# Side-chain chemistry at the surface of a hexapeptide transferase

How can a small helical protein fit a surface that is partly oily and partly charged? The site considered here, on a hexapeptide-repeat transferase from Pragia fontium, is built from strands and loops that mix prolines, branched hydrocarbon side chains and a tyrosine with hydroxyls, arginines and a glutamate. A binder must cover nonpolar surface while compensating any polar group that it takes away from water.

Target sequence: MKIGYEDNNDIFVTISIYIMILIKVFRGYFIRFVRRANFSGVVLIGRRVSIIGRAKHLNVGHGTKIEQDCIVQTIANYGITLGSFCTIGQGTMIRPSSLYRGTQGEGFSMGNGSAIGVYSYIGCAGNIIIGNNVLAGPRLTLIAENHLFDSANIDIKDQGVSQQGIIIEDNVWIGANVTILDGVTVSRGAIIAAGAVVIRSVPPYAVVAGVPAVIKRVRE

Starting minibinder, 66 residues: MTKEEQVKEAFKEKLKANGGNASYDEEKAMFKQSVKENGLKIKNEKAYAKLFVEALREAYDDIKSQ

Predicted structure:
């Protein structure tokens, strides 16, 4: 079995990596069979991963890793679905709704071979759909809701929310520290430069950057 | 003017007629119509998308400069 980087200069480092992987595999099987999560094949679960809500609403394909300190809330109309060979980076929160009040959120799905960088936030009150082979850097922020503010006579928190959702299509590359807001579709093959705030949909193969993000060029 | 240039110009005029802004769905529809009106035949999906991205960037750059 290959371990990613193939750096085997120190046998104790190599052994410790294999032990870590085995522990993650055992956690995956524990959650699958004891918590009754809907996992397929081998699923790697890091230390201190919290599943808040019914584990049966968490669907995960073979070879997917949910790294340490992730928080996955499954209290969602569509549940949470990760494909095969995905990665959810350390410390990421998948959050359909506030746990204390409010309407149950929609949910989150991610296609095969996609990866979310460390310390990301997936605010999936509106449905968030990520396609296949999407690569996102650290600190991705997806916010699929927007507070209404049409009346100045009513506090913003009392005016409700819109939840149009977010769609990120296949083969999108997202740099570090990107924010994507409600109602946006990032079309297949697009690139979102690091630090961008995406408030409008991105056409296929476009390279966008800035705050707010604008089209800079088309990929060749 | 090439057909590609005619398509981009037609798209820009439609966007201006719509008030210089449009939703993404409207932009897609305007561009599709601009391609049809000018008889441009593009079967390659990537080439179509690239022309659309160029049309968007050029149209909004031109509108912003006014």
């Amino acid at each position: 079995m290959k371990i990613g980087y193939e750096d085997n200069n120190d046998i104790f480092v190599t052994i410790s990596i294999y032990i870590m992987i085995l522990i993650k595999v055992f956690r995956g099987y524990f959650i699958r069979f004891v918590r009754r999560a809907n996992f397929s094949g081998v699923v790697l679960i890091g230390r201190r991963v919290s599943i808040i809500g019914r584990a049966k609403h968490l669907n995960v394909g073979h070879g997917t890793k949910i790294e340490q300190d992730c928080i996955v809330q499954t209290i969602a109309n569509y549940g949470i679905t990760l494909g095969s060979f995905c990665t959810i980076g350390q410390g990421t929160m998948i959050r359909p709704s506030s746990l204390y009040r409010g309407t149950q959120g929609e949910g989150f799905s991610m296609g095969n071979g996609s990866a979310i960088g460390v310390y990301s936030y997936i605010g999936c009150a509106g449905n968030i759909i990520i396609g296949n082979n999407v690569l996102a850097g650290p600190r991705l922020t997806l916010i699929a809701e927007n507070h209404l503010f049409d009346s100045a006579n009513i506090d913003i928190k009392d005016q409700g929310v819109s939840q149009q959702g977010i769609i990120i299509e296949d083969n999108v590359w997202i740099g570090a520290n990107v924010t994507i807001l409600d109602g946006v579709t990032v079309s297949r093959g697009a690139i979102i430069a690091a630090g961008a705030v995406v408030i409008r949909s991105v056409p296929p193969y476009a390279v966008v950057a800035g705050v707010p993000a604008v089209i800079k060029r088309v990929r060749e | 003017m090439t057909k590609e240039e005619q398509v981009k110009e037609a798209f820009k005029e439609k966007l201006k007629a719509n008030g210089g802004n449009a939703s993404y769905d409207e932009e897609k529809a305007m561009f599709k119509q601009s391609v049809k009106e000018n008889g441009l035949k593009i079967k390659n999906e990537k080439a179509y998308a690239k022309l659309f991205v160029e049309a968007l960037r050029e149209a909004y750059d031109d509108i912003k400069s006014q």

Nothing here is measured: every structure and every effect on binding is a prediction.

Each trial alters the parent sequence, meaning the best design up to that point. All substitutions are in the binder, whose positions 24 to 27 lie in helix 2 and 45 to 64 in helix 3. Residues numbered above 180 belong to the target.

## Trial 1: p.Lys50Ala

Lys50, in helix 3, lies against target Val218 and Glu220 and forms a salt bridge with the latter. Predicted binding deteriorates sharply after p.Lys50Ala, and the parent sequence stays.

No reliable bound arrangement emerges. Alanine probably offers too little to this part of the site, although the trial cannot separate lost reach from lost charge.

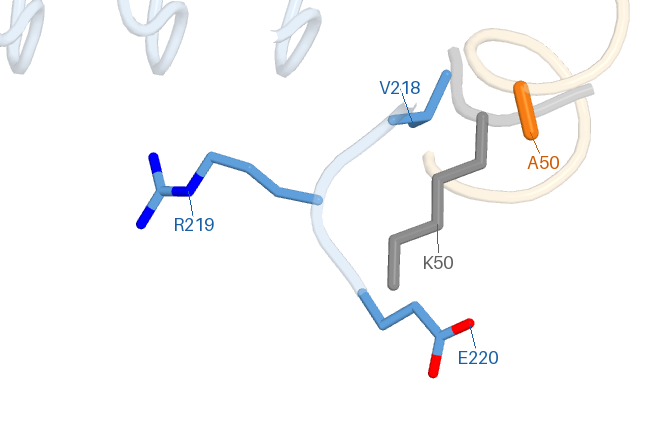
The p.Lys50Ala substitution near Val218, Arg219 and Glu220, with the old side chain in gray, the new one in orange and target residues in blue. Here and below, any dashes link polar atoms that lie close in one sampled model; the text counts only contacts that most of the models share.

## Trial 2: p.Val53Ser/p.Lys64Asp

Val53 sits against target Pro203, Ala206, Ile215 and Val218, while Lys64 has no lasting target contact. The p.Val53Ser/p.Lys64Asp form is predicted to perform better than the parent sequence, and replaces it.

Ser53 still touches Pro203 and Val218 and adds a hydrogen bond to the Pro204 backbone. Asp64 pairs with target Arg200, which loses its salt bridge to binder Glu27. Binder Lys50 and Glu54 gain packing on Tyr205 and Val218 respectively, and Glu45 loses its packing on Arg188. Either new polar contact could explain the gain.

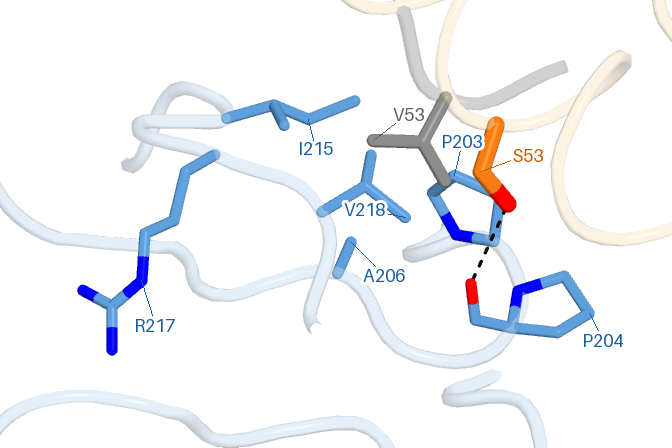
The p.Val53Ser substitution among target Pro203, Pro204, Ala206, Ile215 and Val218.

## Trial 3: p.Tyr24Ser/p.Asp61Ile

Tyr24, in helix 2, rests on target Thr185 and Ser201 and hydrogen-bonds to Ser187. Asp61 only grazes Ile215. Relative to the parent sequence, p.Tyr24Ser/p.Asp61Ile makes the modelled interaction much weaker, and is set aside.

The complex has no well-defined geometry. Serine keeps a hydroxyl but lacks the ring that carries it to the target, a plausible cause, though Ile61 may contribute.

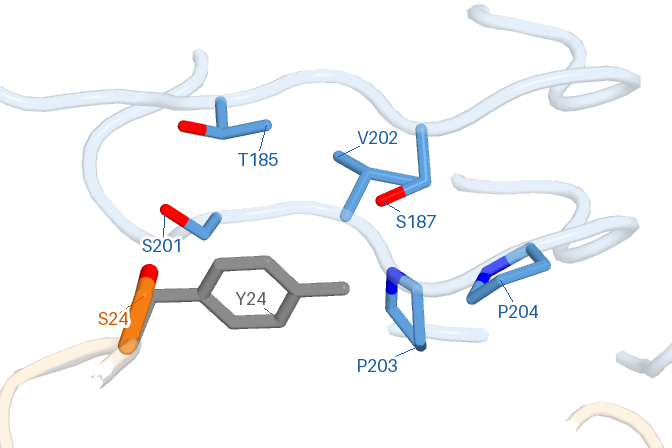
The p.Tyr24Ser substitution, laid onto the parent's pose, beside target Thr185, Ser187 and Ser201.

## Trial 4: p.Asp64Glu

Asp64 forms a salt bridge with target Arg200. Once p.Asp64Glu is made, the predicted interaction is undermined, so aspartate stays.

Glu64 makes only glancing contact with Arg200. The charge is unchanged, which suggests that the extra methylene misplaces the carboxylate. A salt bridge depends on geometry as well as sign.

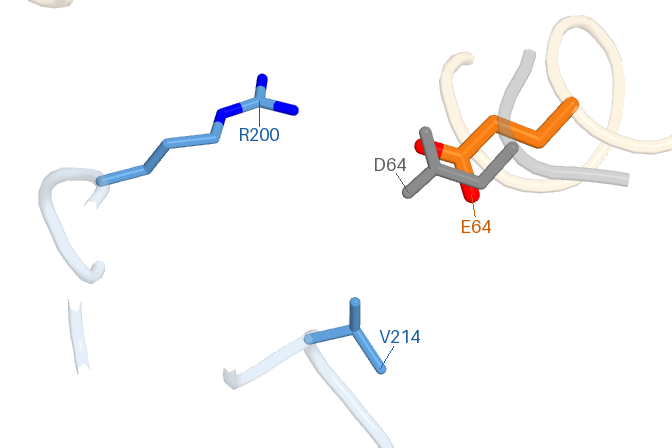
The p.Asp64Glu substitution with target Arg200 and Val214.

## Trial 5: p.Arg57Glu

Arg57, in helix 3, lies across target Ile215. With p.Arg57Glu, predicted binding weakens greatly, and the parent sequence is kept.

The variant cannot be placed on the target with confidence. Arginine's long stem may cover isoleucine better than glutamate can, but this contact alone does not explain so large an effect.

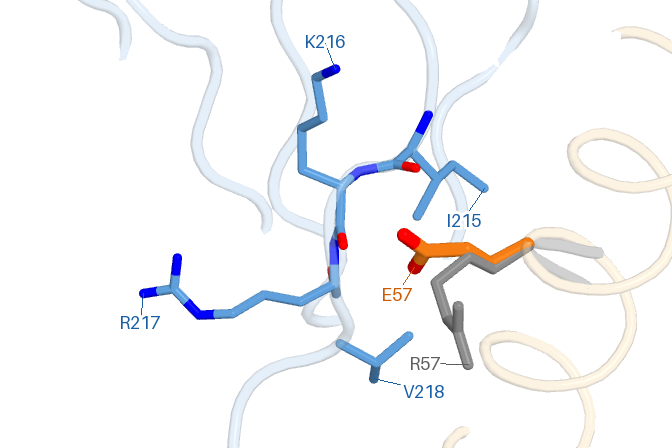
The p.Arg57Glu substitution, laid onto the parent's pose, near target Ile215, Lys216, Arg217 and Val218.

## Trial 6: p.Lys46His

Lys46, early in helix 3, leans on target Tyr205. With p.Lys46His present, the binder's hold is expected to loosen severely, so lysine remains.

No dependable binding mode is found. Lysine can lay a flexible, positively charged chain along an aromatic ring, and the shorter, stiffer, mostly neutral histidine presumably cannot reproduce that fit.

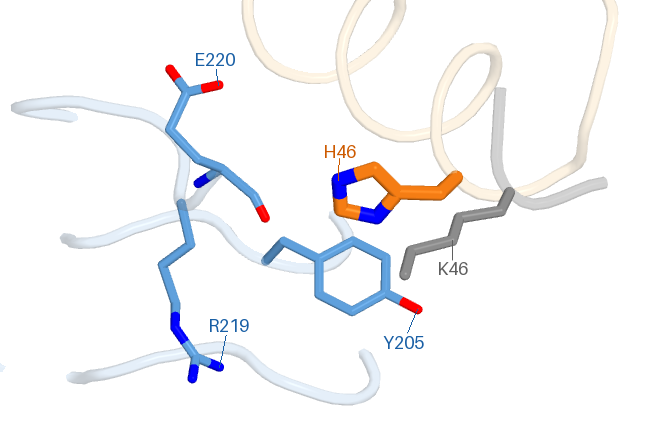
The p.Lys46His substitution near target Tyr205, Arg219 and Glu220.

## Trial 7: p.Tyr24Asn/p.Leu56Trp/p.Arg57Tyr

Tyr24 contacts target Thr185, Ser187 and Ser201, Leu56 touches Pro203, and Arg57 covers Ile215. Computed binding deteriorates greatly after p.Tyr24Asn/p.Leu56Trp/p.Arg57Tyr, and none of these is kept.

The binder's placement becomes uncertain. Asparagine may be too short and the new rings too bulky, but their effects cannot be separated.

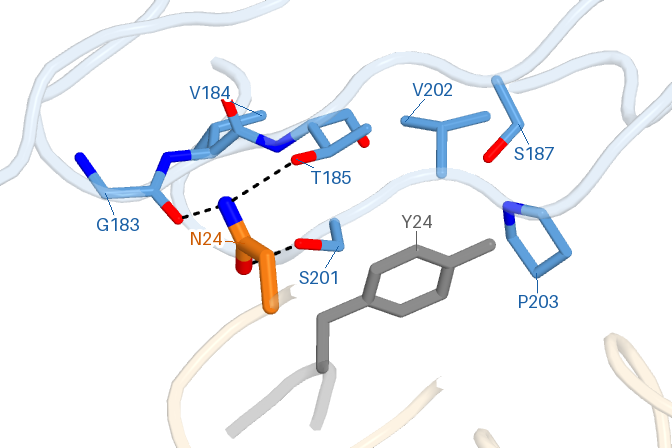
The p.Tyr24Asn substitution near target Thr185, Ser187, Ser201 and Pro203.

## Trial 8: p.Tyr24Ile

Here only Tyr24 changes, the residue that packs against target Thr185 and Ser201 and bonds to Ser187. The p.Tyr24Ile form is predicted to perform far worse than the parent sequence, which stands.

No convincing complex results, and this time the effect belongs to position 24 alone. Hydrophobicity appears insufficient: isoleucine has neither the flat ring nor the distant hydroxyl of tyrosine.

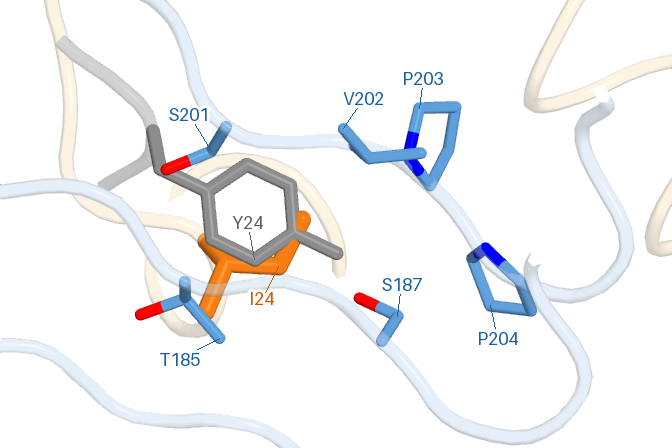
The p.Tyr24Ile substitution beside target Thr185, Ser187, Ser201 and Pro203.

## Trial 9: p.Ala49Asp

Ala49, in helix 3, touches target Pro204. The p.Ala49Asp substitution makes the predicted interaction much stronger, and enters the parent sequence.

Asp49 keeps the Pro204 contact, extends to Tyr205 and forms a salt bridge with target Arg188. Elsewhere, binder Leu56 gains contact with Ile215, while Lys50 stops packing against Glu220. The likely benefit is a short acid that meets the arginine without giving up the packing alanine provided.

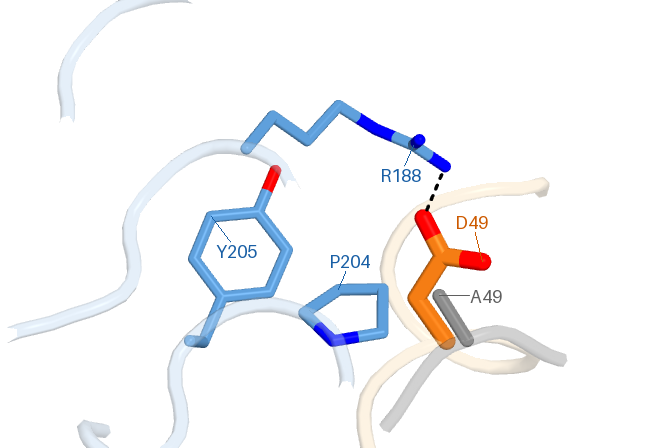
The p.Ala49Asp substitution with target Arg188, Pro204 and Tyr205.

## Trial 10: p.Asp62Glu

Asp62, late in helix 3, has no persistent target contact. Once p.Asp62Glu is made, the modelled interaction is essentially preserved, and the parent sequence is unchanged.

Glu62 also stays clear of the target. The same exchange is costly at position 64, presumably because that acid has a partner to align with.

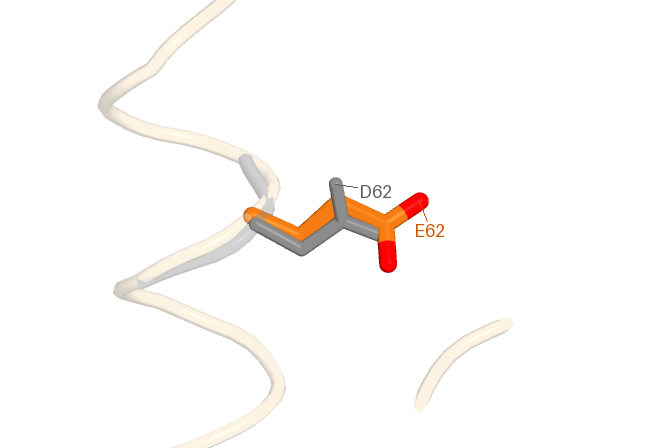
The p.Asp62Glu substitution, with no target residue near enough to draw.

## Trial 11: p.Ser53Asn/p.Leu56Val

Ser53 touches target Pro203 and Val218 and hydrogen-bonds to the Pro204 backbone, while Leu56 contacts Pro203 and Ile215. With p.Ser53Asn/p.Leu56Val, predicted binding weakens drastically, and the pair is dropped.

No trustworthy arrangement is obtained. Asparagine may crowd the space that serine occupies, or valine may fall short of leucine's partners.

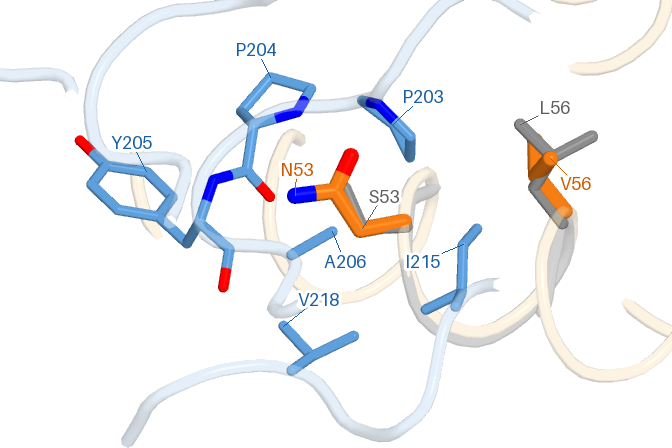
The p.Ser53Asn/p.Leu56Val substitutions, laid onto the parent's pose, near target Pro203, Pro204, Ile215 and Val218.

## Trial 12: p.Ser53Lys

Ser53, lodged against target Pro203 and Val218 and bonded to the Pro204 backbone, now changes alone. With p.Ser53Lys present, the binder's hold is predicted to loosen markedly, so serine stays.

The bound position is left unresolved. A long, charged side chain probably cannot fit this close, largely nonpolar space.

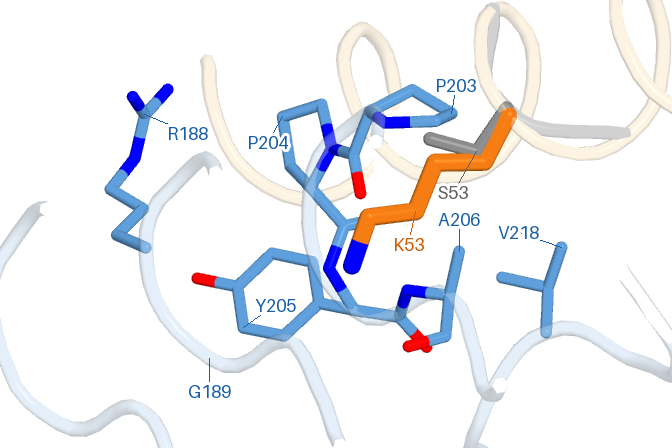
The p.Ser53Lys substitution, laid onto the parent's pose, among target Pro203, Pro204, Ala206 and Val218.

## Trial 13: p.Lys46Arg/p.Lys50Arg/p.Ser53Ile

Both lysines rest on target Tyr205, and Lys50 also hydrogen-bonds to the Glu220 backbone. Ser53 contacts Pro203, Pro204 and Val218. Modelled binding deteriorates steeply after p.Lys46Arg/p.Lys50Arg/p.Ser53Ile, leaving the parent sequence in place.

The partners settle into no credible complex. Isoleucine adds bulk and removes the hydroxyl at position 53, a reasonable suspect, but the arginines may also fit poorly despite conserving charge.

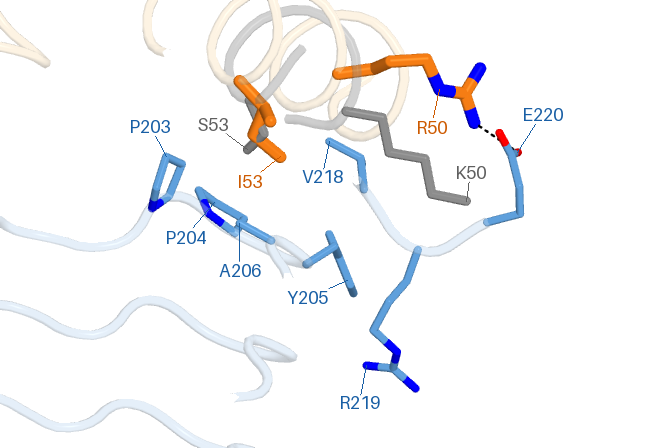
The p.Lys50Arg/p.Ser53Ile substitutions near target Pro203, Pro204, Tyr205, Val218 and Glu220.

## Trial 14: p.Tyr24Asp/p.Leu56Phe/p.Tyr60Gln

Tyr24 now packs against target Pro203 as well as Thr185 and Ser201, and still bonds to Ser187. Leu56 meets Pro203 and Ile215, and Tyr60 lies against Arg200. The p.Tyr24Asp/p.Leu56Phe/p.Tyr60Gln form is expected to bind far worse than the parent sequence, and is discarded.

Its orientation on the target is uncertain. Losing Tyr24 could suffice, as trial 8 suggests, so we learn little about the other substitutions.

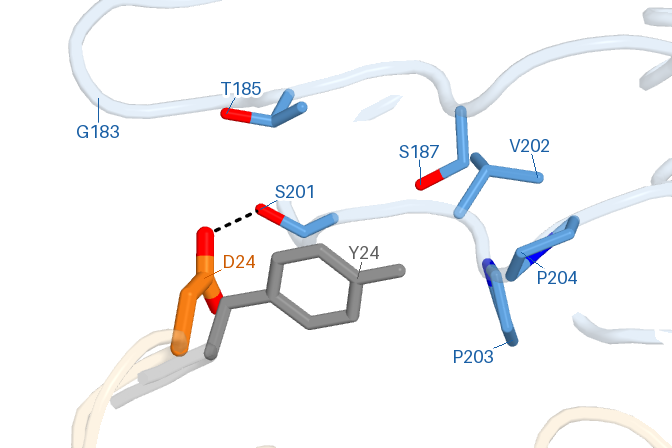
The p.Tyr24Asp substitution beside target Thr185, Ser187, Ser201 and Pro203.

## Trial 15: p.Glu45Asp/p.Asp49Arg/p.Glu54Leu

Glu45 and Asp49 both form salt bridges with target Arg188. Asp49 also touches Pro204 and Tyr205, and Glu54 touches Val218. Together, p.Glu45Asp/p.Asp49Arg/p.Glu54Leu make the computed interaction much weaker, and are not retained.

Asp45 scarcely reaches Arg188, and Leu54 has no stable contact. Arg49 keeps the packing but puts positive charge beside Arg188. Binder Lys46 shifts from Tyr205 to Glu220, Lys50 loses its backbone hydrogen bond, and Phe52 leaves Pro204. Trading attraction to Arg188 for repulsion probably contributes, though no substitution is isolated.

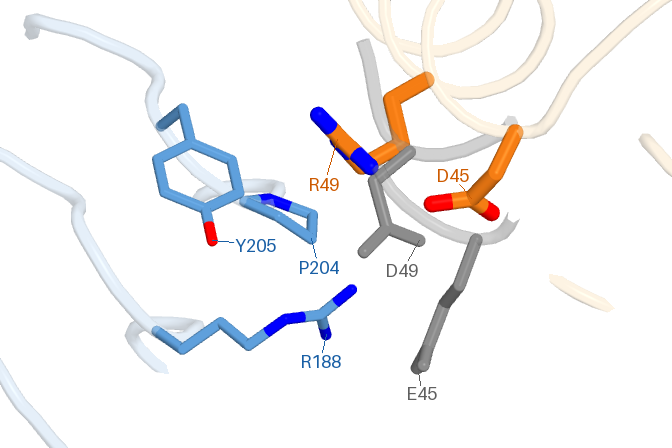
The p.Glu45Asp/p.Asp49Arg substitutions with target Arg188, Pro204 and Tyr205.

## Trial 16: p.Tyr24Val/p.Phe52Val/p.Glu54Phe

Tyr24 contacts target Thr185, Ser187, Ser201 and Pro203, Phe52 covers Pro203 and Pro204, and Glu54 meets Val218. Once p.Tyr24Val/p.Phe52Val/p.Glu54Phe are made, the predicted interaction is badly undermined, and the parent sequence persists.

No reliable fit is found. Aromatic rings pack well against proline, so removing those at positions 24 and 52 is a plausible cause, with the role of Phe54 unknown.

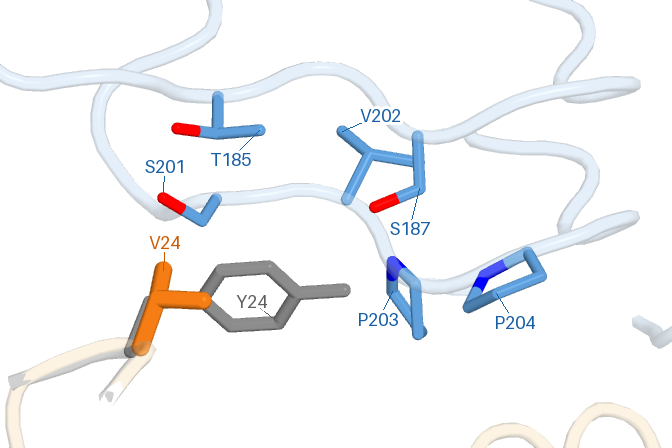
The p.Tyr24Val substitution, laid onto the parent's pose, near target Thr185, Ser187, Ser201 and Pro203.

## Trial 17: p.Asp25Pro/p.Lys50Ile/p.Tyr60Arg

Asp25, in helix 2, has no regular target contact. Lys50 rests on target Tyr205 and bonds to the Glu220 backbone, and Tyr60 lies against Arg200. With p.Asp25Pro/p.Lys50Ile/p.Tyr60Arg, predicted binding improves, and all three are carried forward.

Pro25 remains away from the target, Ile50 packs against Glu220, and binder Leu56 loses contact with Ile215. Arg60 lies along Arg200 despite their like charges and hydrogen-bonds to the Ser201 backbone. That bond may help, but credit cannot be assigned. Read alongside trial 1, the result suggests that position 50 needs some bulk more than a positive charge.

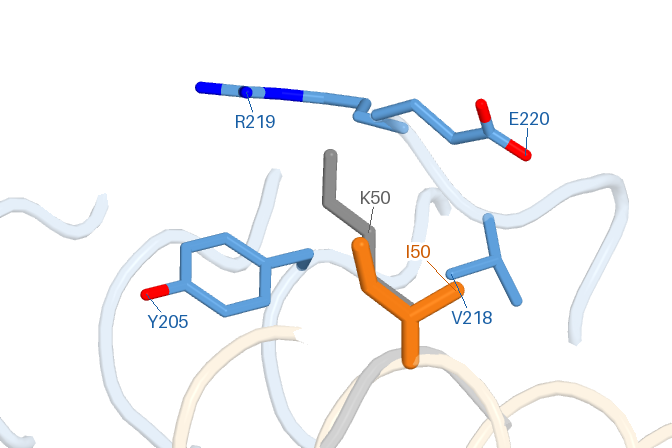
The p.Lys50Ile substitution near target Tyr205, Val218 and Glu220.

## The resulting design

The best design comes from trial 17 and carries p.Asp25Pro/p.Ala49Asp/p.Lys50Ile/p.Val53Ser/p.Tyr60Arg/p.Lys64Asp. It is predicted to bind far better than the starting minibinder, with a confidently modelled interface.

Final sequence: MTKEEQVKEAFKEKLKANGGNASYPEEKAMFKQSVKENGLKIKNEKAYDILFSEALREARDDIDSQ

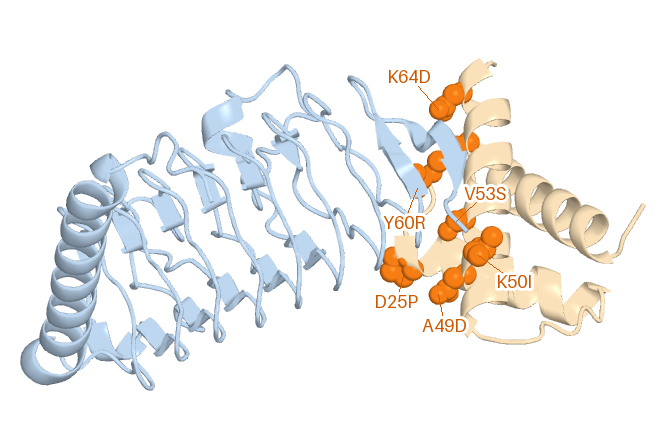
The whole final complex, with the target in pale blue, the binder in pale orange and side chains that differ from the start as orange spheres.

## What this target wants from a binder

The predictions favor well-placed acids facing the target's arginines: Asp49 alongside Glu45 at Arg188, and aspartate over glutamate at position 64 for Arg200. Between them, they favor a small residue at position 53, where serine can bond to the Pro204 backbone, and tyrosine at position 24, whose ring meets Thr185, Ser201 and Pro203 while it hydrogen-bonds to Ser187.

The long side chains of Lys46 on target Tyr205 and Arg57 on Ile215 also appear important. Phe52 and Leu56 over the target's prolines, Glu54 at Val218, Ile50 at Glu220 and Arg60 at the Ser201 backbone complete the modelled interface, although none of these choices is tested alone.

The predictions argue against replacing Tyr24, shrinking position 50 to alanine, and putting lysine at 53, histidine at 46 or glutamate at 57. Less directly, they warn against other bulky residues at 53 and against positive charge at 49, beside target Arg188.